Client: What chemical problem does this site on the SH3b domain-containing protein from Alphaproteobacteria pose for a nanobody?

Consultant: It mixes greasy side chains with acidic and basic ones, across strands, loops and a little helix. A binder has to cover the nonpolar surface without stranding charged groups away from water or a partner.

Client: The target sequence is: MLIAVFMAISVALPSKNGVAASSDVPRFVSLSSDKVNVRVGPGKRYPISWVYVRSGWPVEVIAEYERWRQIRDVEGATGWIHTNLLSNRRTILITNKQRPVYEEADGDSPVILLVDPGVQGKLLECNGFWCEVEIAGNKGWLKAAHFYGVFENEKIR

The starting nanobody is: QVQLVESGGGLVRPGGSLRLSCAASGSIDGIASMGWYRQAPGKQRELVARIYYFSPNEYADSVKGRFTISRDNAKNAVYLQMNSLKPEDTAVYYCNAKHHGLPPQEYWGQGTQVTVSS

In silico complex, binder last:
């Protein structure tokens, strides 16, 4: 994994220096088109390696170069996508096996949906272990470990 | 913390078959993909096959048409069916799991020996 450590150095050398690498990397984004070319490098001159055909699919941005973003997907594949094909809207993808969606952020609350791997949803809120999502117009709570689209212990309001 | 346990290695004559198994336990919910690698004496470890949830399986050119990777999600297990074995397939075979997270992690089994010999 390459972190854009470079950006931390160029910046602000004020006394409270933390590393000023893009604090946004790594971050989750989603695909904004039903056809997204993924290239071997950051530019149209680089060959297309594969093509995503699912709008809304979550990916991690792990590096940036000009208007290009290096992403890593749910299966660990990496490549470069133009920023016009990405959205900052957060989404999720159910992974591994069928997962329960609960009425509350509590495993003892009623299950309102059972969702298969590959189902996408909107990410609404996270408290670290539980996230509120919207799937097919239904809001409910998933365990963060049961889907791709959030970082471990991530809090989102 | 994913543990991977391989089985099924052994000695076989050229043209024979073996089936390798890899059982995963621990934090399996976060597994993104699983695969088999091999390392022959004096060579670098190389990918043999990898299985994904949403993408086509991946195979090294040297094994296409002879090896098949498969998965049993109920058992959290991955298999490598190896047919038409050749002496150049002799190696230690390692199970690998890629686990998404921050940072992403890889886990390796301890390896199982496959020997193809007259």
């Amino acid at each position: 994994m390459l972190i854009a450590v470079f950006m931390a150095i160029s910046v602000a050398l004020p006394s409270k220096n933390g590393v000023a690498a893009s604090s946004d990397v790594p971050r989750f984004v989603s695909l904004s088109s039903d056809k997204v070319n993924v290239r071997v490098g950051p530019g149209k001159r680089y060959p297309i390696s594969w093509v995503y055909v699912r709008s809304g699919w979550p990916v991690e941005v792990i590096a940036e170069y000009e208007r290009w973003r290096q992403i890593r997907d749910v299966e660990g594949a990496t490549g470069w996508i133009h920023t016009n094909l990405l959205s900052n809207r957060r989404t999720i993808l159910i992974t591994n096996k069928q997962r329960p969606v609960y009425e509350e952020a509590d495993g003892d609350s009623p299950v309102i949906l059972l969702v298969d791997p590959g189902v996408q949803g909107k990410l609404l809120e996270c408290n670290g272990f539980w996230c509120e999502v919207e799937i097919a117009g239904n809001k409910g709570w998933l365990k963060a470990a049961h889907f791709y689209g959030v970082f471990e212990n991530e809090k989102i309001r | 913390q994913v543990q991977l346990v391989e089985s099924g290695g052994g000695l076989v004559r050229p043209g024979g078959s073996l089936r390798l198994s890899c059982a995963a336990s621990g934090s399996i919910d976060g597994i993104a993909s699983m695969g088999w690698y091999r390392q022959a004496p004096g060579k670098q470890r190389e990918l043999v096959a990898r299985i994904y949830y949403f993408s086509p399986n991946e195979y090294a050119d040297s094994v296409k048409g002879r090896f098949t990777i498969s998965r049993d999600n109920a058992k959290n297990a991955v298999y490598l069916q190896m047919n038409s074995l050749k002496p150049e397939d002799t190696a230690v075979y390692y199970c690998n799991a890629k686990h998404h997270g921050l940072p992403p992690q890889e886990y390796w089994g301890q390896g199982t020996q496959v020997t193809v010999s007259s």

How should I read your answers?

Consultant: Structures and outcomes alike are computed, so any change in binding is a prediction rather than a measurement. Numbering runs sequentially along each chain, without an antibody scheme. Every swap is in the binder, and the residues it touches are the target's. Each round is built on and compared with the reference, the best design so far.

Client: Begin with F54L. In CDR2, F54 rests against target W57, V74, E75, L93, P117 and G118, with a backbone hydrogen bond to E75.

Consultant: It is predicted to diminish binding, and no reliable pose emerges. Leucine stays greasy but probably covers less of this patch than a flat ring does.

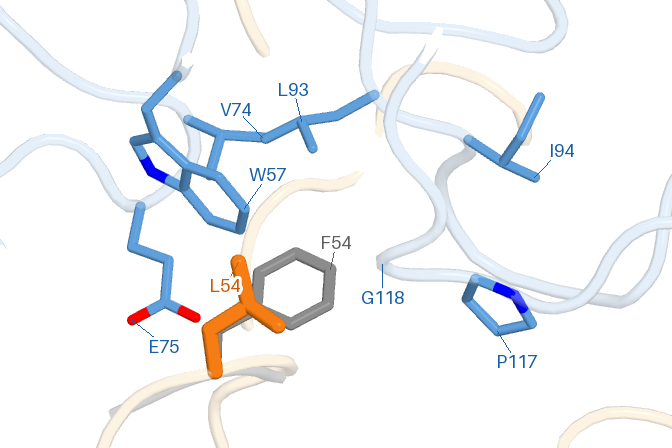
F54L near target W57, V74, L93 and P117, with the old side chain gray, the new one orange and target residues blue. The close-ups each come from a single predicted structure, whose polar contacts are dashed; a bond that most other predictions lack is treated as absent in the text.

Client: What about D29W+A32K+L102V? In CDR1, D29 forms a salt bridge with target R99 and A32 touches E75; in CDR3, L102 lies against P26 and F151.

Consultant: That is far inferior by the score, with no dependable placement. Tryptophan cannot make the salt bridge, and lysine needs more room than alanine, but the blame cannot be divided among the swaps.

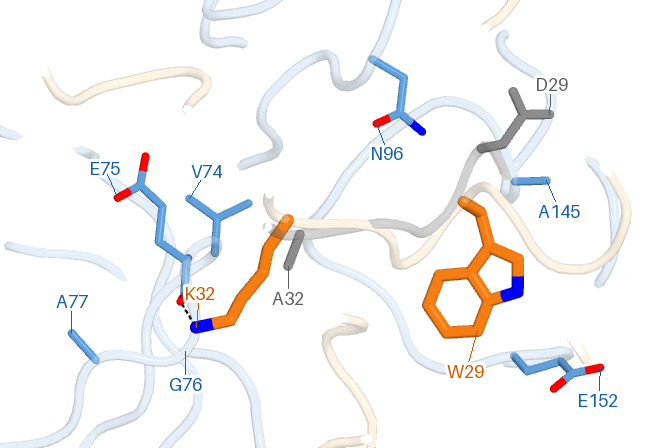
D29W+A32K, with target V74, E75, N96 and A145.

Client: And F54W, at the ring that sits by target W57 and L93?

Consultant: The swap is predicted to be damaging, and the binding geometry is uncertain. Aromatic character alone seems insufficient; the larger indole may fit the patch poorly.

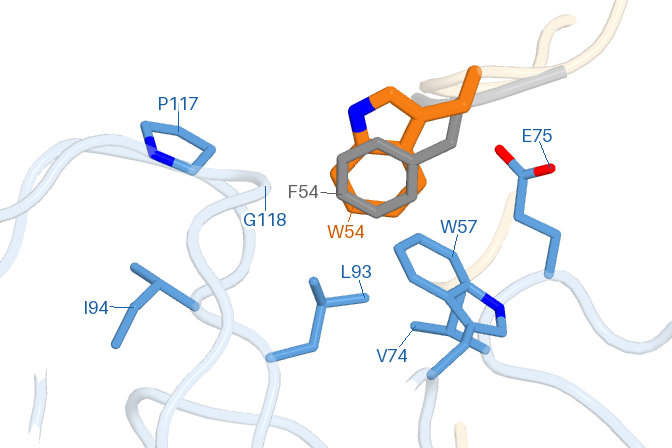
F54W beside target W57, V74, L93 and P117.

Client: How does F54E+L102D fare? It replaces that same ring and the leucine against target P26 and F151.

Consultant: It is predicted to diminish binding sharply, leaving no credible pose. Both swaps put charge where nonpolar packing was, and one brings an acid near target E75. Either could be costly.

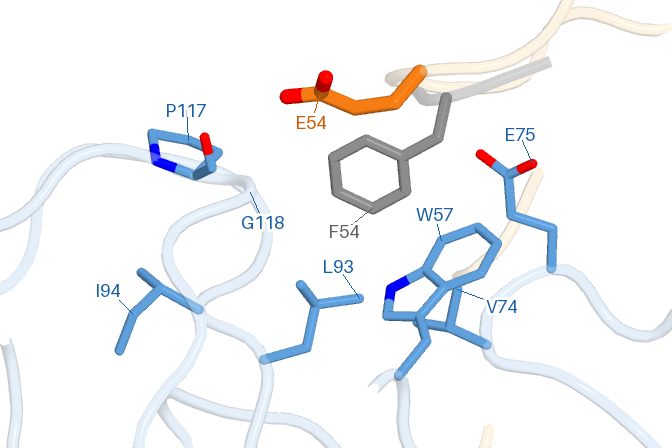
F54E laid onto the earlier design's pose, among target W57, V74, E75 and L93.

Client: What does D29H do alone, where aspartate pairs with target R99?

Consultant: It is predicted to be severely damaging. No trustworthy complex is modelled, but histidine lacks the negative charge that complements arginine, which suggests that the pairing matters.

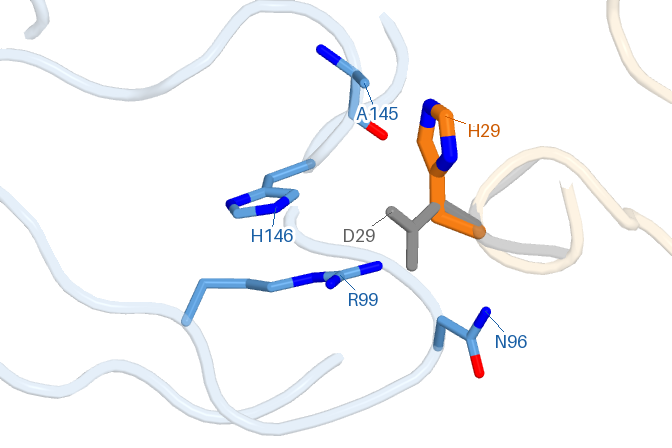
D29H laid onto the earlier design's pose, near target N96, R99 and H146.

Client: Consider Y53L in CDR2. The tyrosine packs against and hydrogen-bonds to target N96, while its backbone bonds to E75.

Consultant: This is predicted to be tolerated, about level with the reference, which stays. Leucine keeps the backbone bond and leans on E75 and T95. Binder N73 gains a hydrogen bond to the backbone of target N96, perhaps offsetting what the tyrosine supplied.

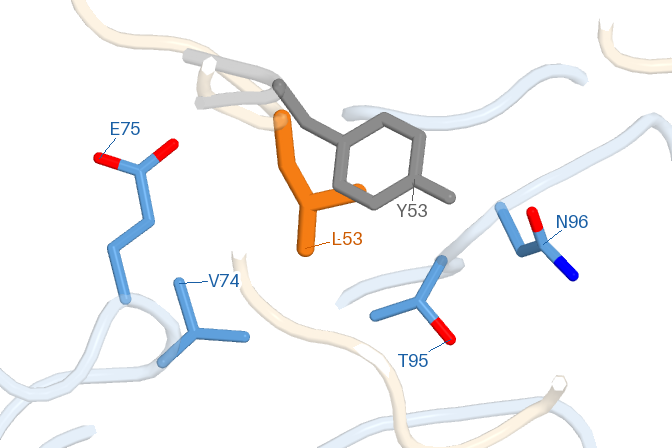
Y53L with target V74, E75, T95 and N96.

Client: And S33P+S55D? S33 in CDR1 only grazes target E75, while S55 in CDR2 hydrogen-bonds to it through both backbone and side chain.

Consultant: The pair is inferior by the score and has no settled pose. Aspartate could repel E75, and proline could distort CDR1; this round cannot separate the two.

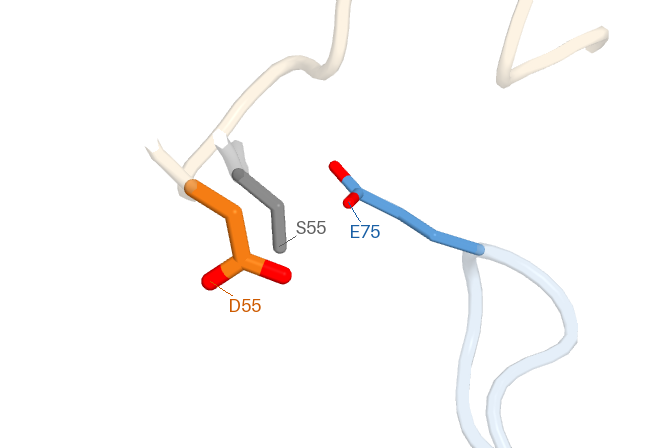
S55D next to target E75.

Client: G101 in CDR3 has no lasting target contact. What happens with G101V?

Consultant: It is predicted to diminish binding, with no convincing placement. The contacts do not explain why. Possibly the loop needs a backbone shape that glycine allows and branched valine resists.

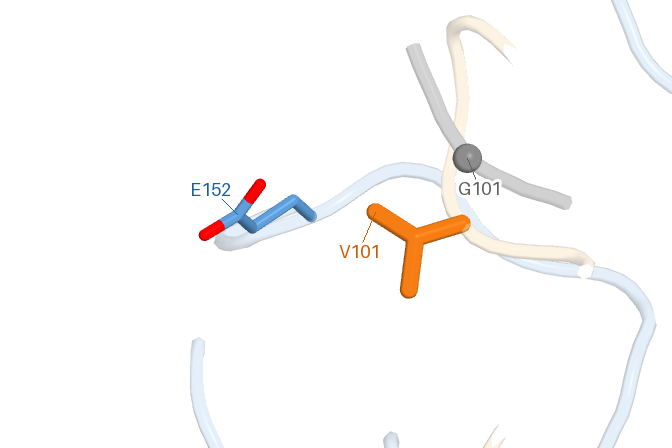
G101V near target E152.

Client: What about S55G, at the serine bonded to target E75?

Consultant: That is predicted to be damaging, and the pose is unresolved. Glycine removes the hydroxyl and loosens the backbone, so the serine's hold on E75 probably contributes.

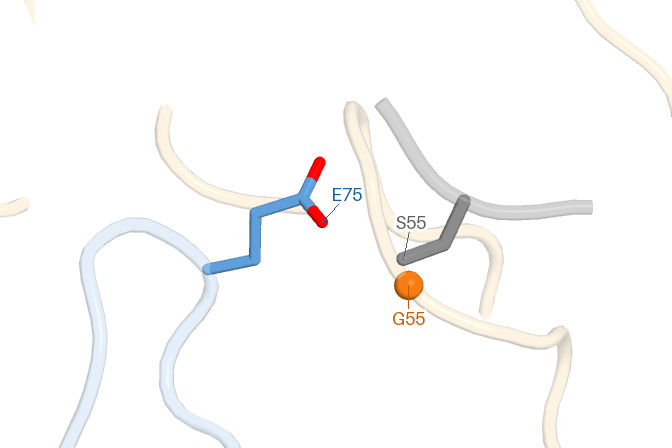
S55G beside target E75.

Client: And D29S, at the salt bridge to target R99?

Consultant: It comes out inferior by the score, again without a reliable pose. A small polar group apparently cannot stand in for the charge. The penalty is milder than with histidine, perhaps because serine is easier to accommodate.

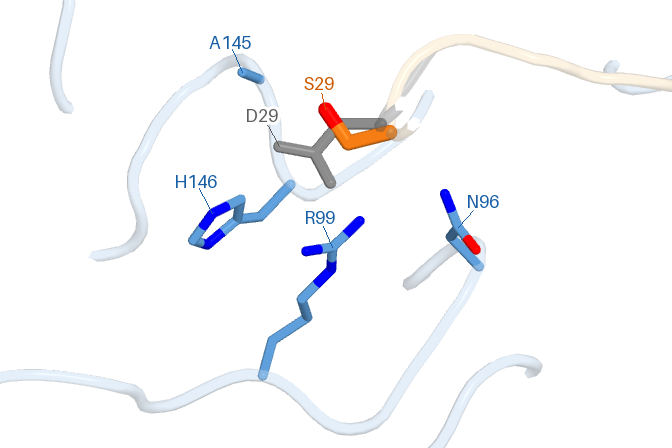
D29S laid onto the earlier design's pose, with target N96, R99 and H146.

Client: How about L102A, at the leucine touching target P26 and F151?

Consultant: It is predicted to boost binding greatly and becomes the reference. Alanine keeps the contact with F151 and gives up P26. Lost packing does not itself explain a gain, though a smaller side chain may let CDR3 settle more comfortably. Valine and aspartate appeared here only alongside other swaps, so their own effects are unknown.

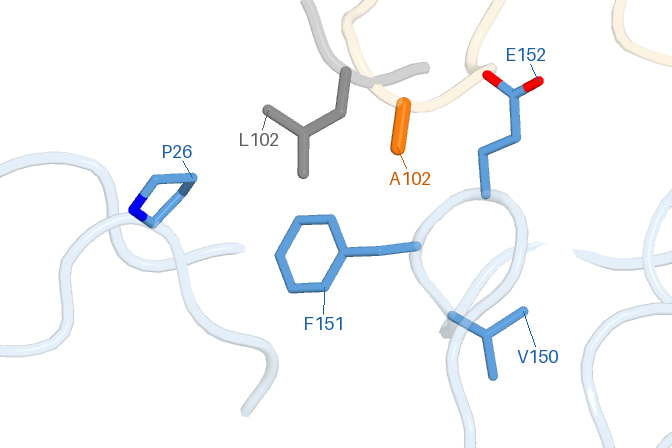
L102A with target P26, V150, F151 and E152.

Client: With A102 in place, H100 in CDR3 packs against target V74 and Y148. What does H100Y do?

Consultant: It is predicted to be tolerated, with essentially no change, so it is not adopted. Tyrosine retains that packing, adds T95, and hydrogen-bonds to T95 and the backbone of F147. Burying its hydroxyl may cost about as much as those bonds return.

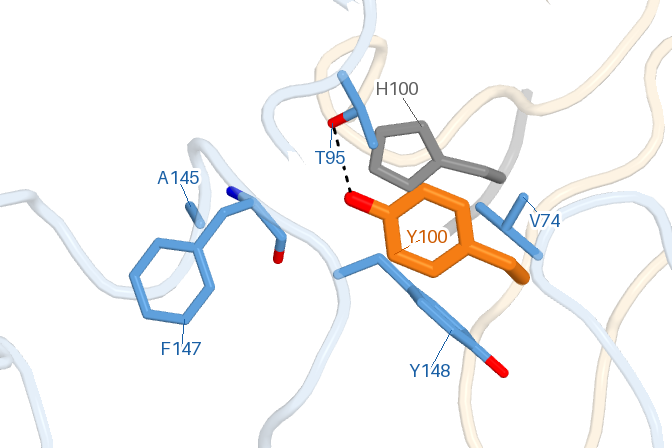
H100Y among target V74, T95, F147 and Y148.

Client: What of D29S+P104D? D29 still pairs with target R99, and P104 in CDR3 rests on R72.

Consultant: The combination is predicted to be heavily damaging, with no dependable pose. D29S was already unfavorable on the starting design. An acid near R72 might seem attractive, but it brings no rescue, and its own effect is not isolated.

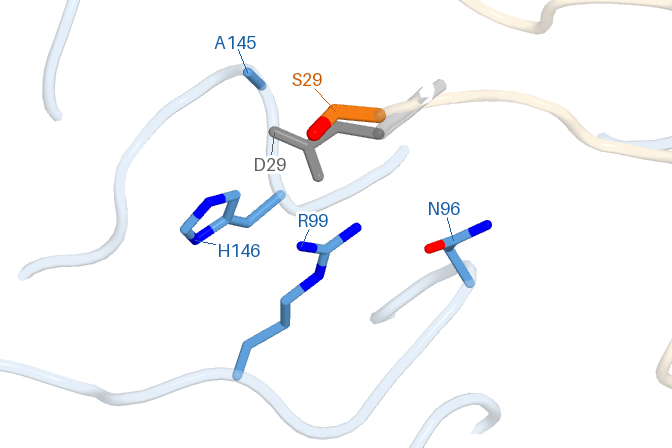
D29S laid onto the earlier design's pose, near target N96, R99 and A145.

Client: And D29E+S55H+H100S? Those positions respectively pair with target R99, hydrogen-bond to E75, and pack against V74 and Y148.

Consultant: By the score it is far inferior, and its placement is uncertain. Glutamate keeps the charge but reaches farther, histidine is bulkier than the serine it replaces, and position 100 loses its ring. Any of these might contribute, so glutamate alone remains unjudged.

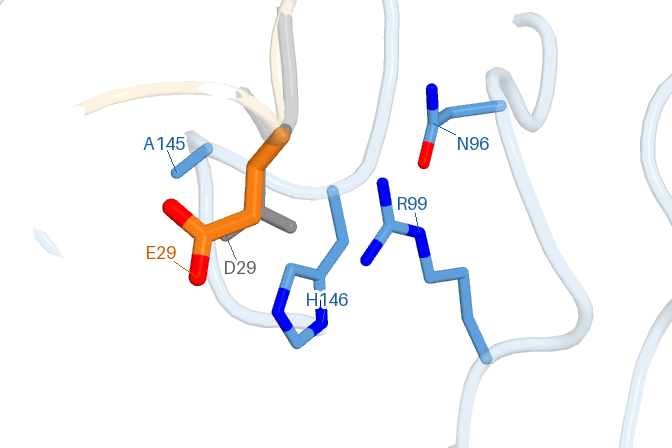
D29E laid onto the earlier design's pose, with target N96, R99 and H146.

Client: Take Y52S+K98H+H100Y. Y52 in CDR2 leans on target E75, K98 in CDR3 has no persistent contact, and H100 touches V74 and Y148.

Consultant: Together they are predicted to be advantageous, and all are carried into the new reference. S52 hydrogen-bonds to E75, while H98 packs against E75 and bonds to the backbone of G76. Y100 makes the same contacts it made alone.

The surrounding residues adjust too. Binder D29 gains a backbone bond to target T95, A32 meets V74, and Y53 meets P117. Binder Y53 and F54 lose their backbone bonds to E75, and Y53 loses its bond to N96. Since H100Y alone was neutral, the gain plausibly involves the new partners around E75, but no single swap earns the credit.

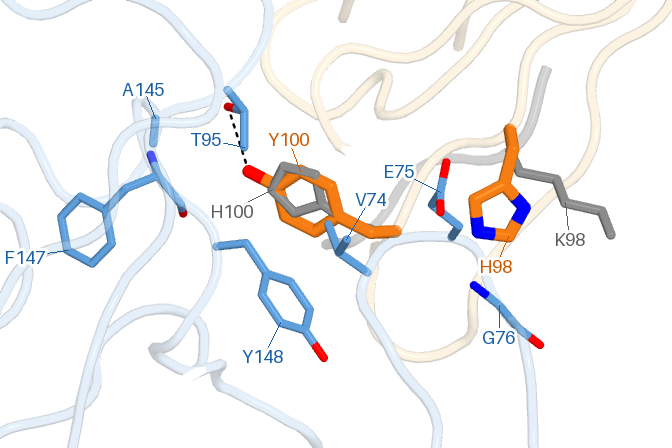
H100Y+K98H, with target V74, E75, G76, T95, F147 and Y148.

Client: What about P103G+P104H in CDR3? P103 makes no regular contact, and P104 lies against target R72.

Consultant: The pair is predicted to boost binding, and the reference takes on both. The G103 backbone hydrogen-bonds to R72, as does H104, which also packs against R72, V74 and G76. Binder A32 picks up contact with target E75, while I28 loses its backbone bond to N96. Removing the prolines may free the loop to follow this surface, though the swaps cannot be weighed separately.

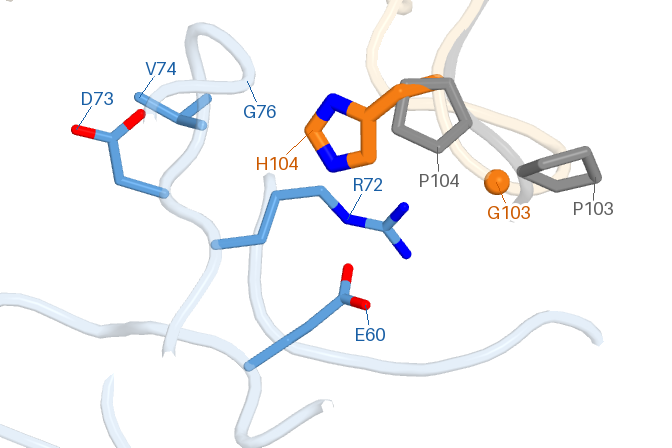
P104H+P103G, with target E60, R72, V74 and G76.

Client: F54 now touches target W57, V74, E75, L93, T95 and G118. How does F54Y compare?

Consultant: It is inferior by the score, so phenylalanine stays. Tyrosine keeps most of the packing, drops T95 and hydrogen-bonds to the backbone of I94; binder I28 also regains its bond to target N96. The hydroxyl may shift the ring or be costly to bury. With leucine and tryptophan also unfavorable, the patch seems selective for shape as well as greasiness.

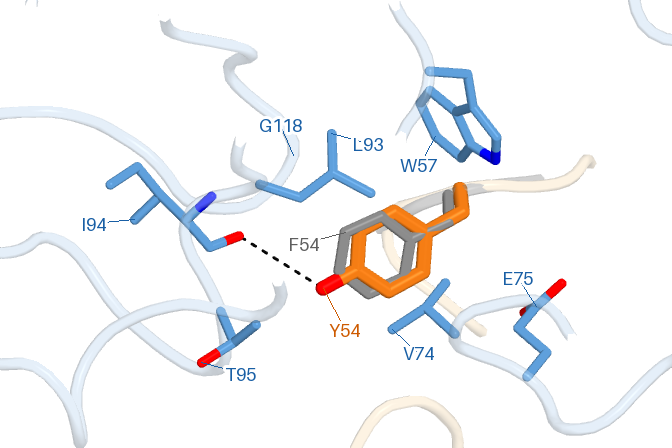
F54Y among target W57, V74, L93, I94 and T95.

Client: And I31F+H98F? I31 in CDR1 just brushes target N96, while H98 packs against E75 and now bonds to its backbone.

Consultant: They are predicted to diminish binding steeply, and no reliable pose remains. Phenylalanine cannot make the histidine's side-chain hydrogen bond, and a ring at 31 may crowd CDR1. Either could be responsible.

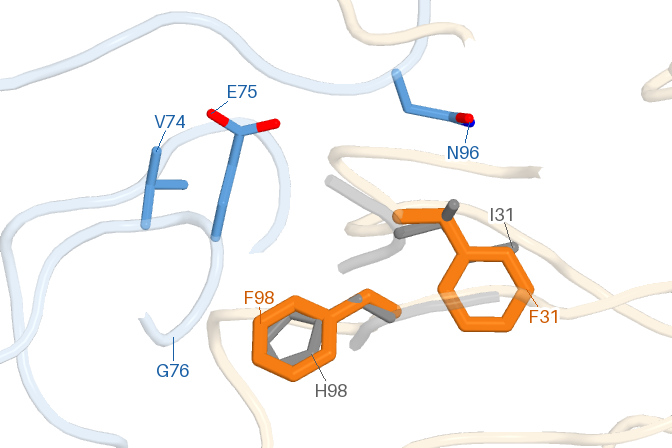
H98F+I31F laid onto the earlier design's pose, with target V74, E75, G76 and N96.

Client: Which design is best overall?

Consultant: The one carrying Y52S+K98H+H100Y+L102A+P103G+P104H. It is far superior to the start by the score and its interface is confidently modelled, although whether it really binds is unknown.

Its sequence is: QVQLVESGGGLVRPGGSLRLSCAASGSIDGIASMGWYRQAPGKQRELVARISYFSPNEYADSVKGRFTISRDNAKNAVYLQMNSLKPEDTAVYYCNAHHYGAGHQEYWGQGTQVTVSS

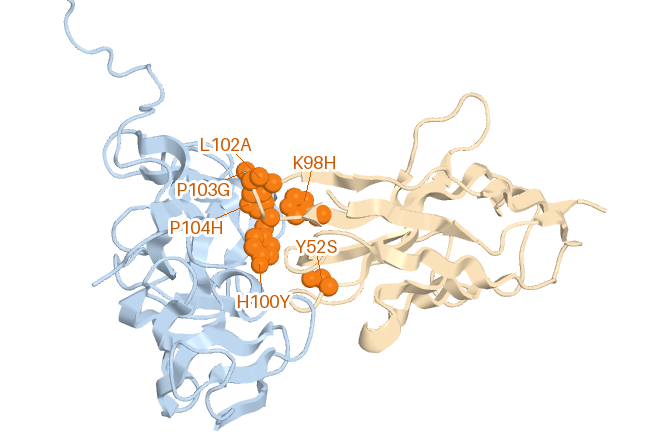
The whole final complex, with the target pale blue, the binder pale orange and side chains that differ from the start as orange spheres.

Client: So what does this target want from a binder?

Consultant: The predictions favor phenylalanine at binder position 54, on the patch around target W57, V74 and L93, and aspartate at 29, opposite R99. Around target E75 they favor neutral hydrogen-bonding groups, supplied by binder S52, S55 and H98. In CDR3 they favor glycine at 101 and a small alanine at 102, with G103 and H104 together engaging target R72. Binder Y100 fits against target T95 and Y148, although histidine does about as well in the single comparison, and position 53 accepts leucine as well as tyrosine.

They argue against resizing or adding polarity to the ring at 54, removing the charge at 29 or the hydroxyl at 55, and putting valine at 101. Acids near target E75 also look risky, though that evidence comes only from combined swaps. Extra hydrogen bonds alone do not ensure better predicted binding; the group that makes them apparently has to fit as well.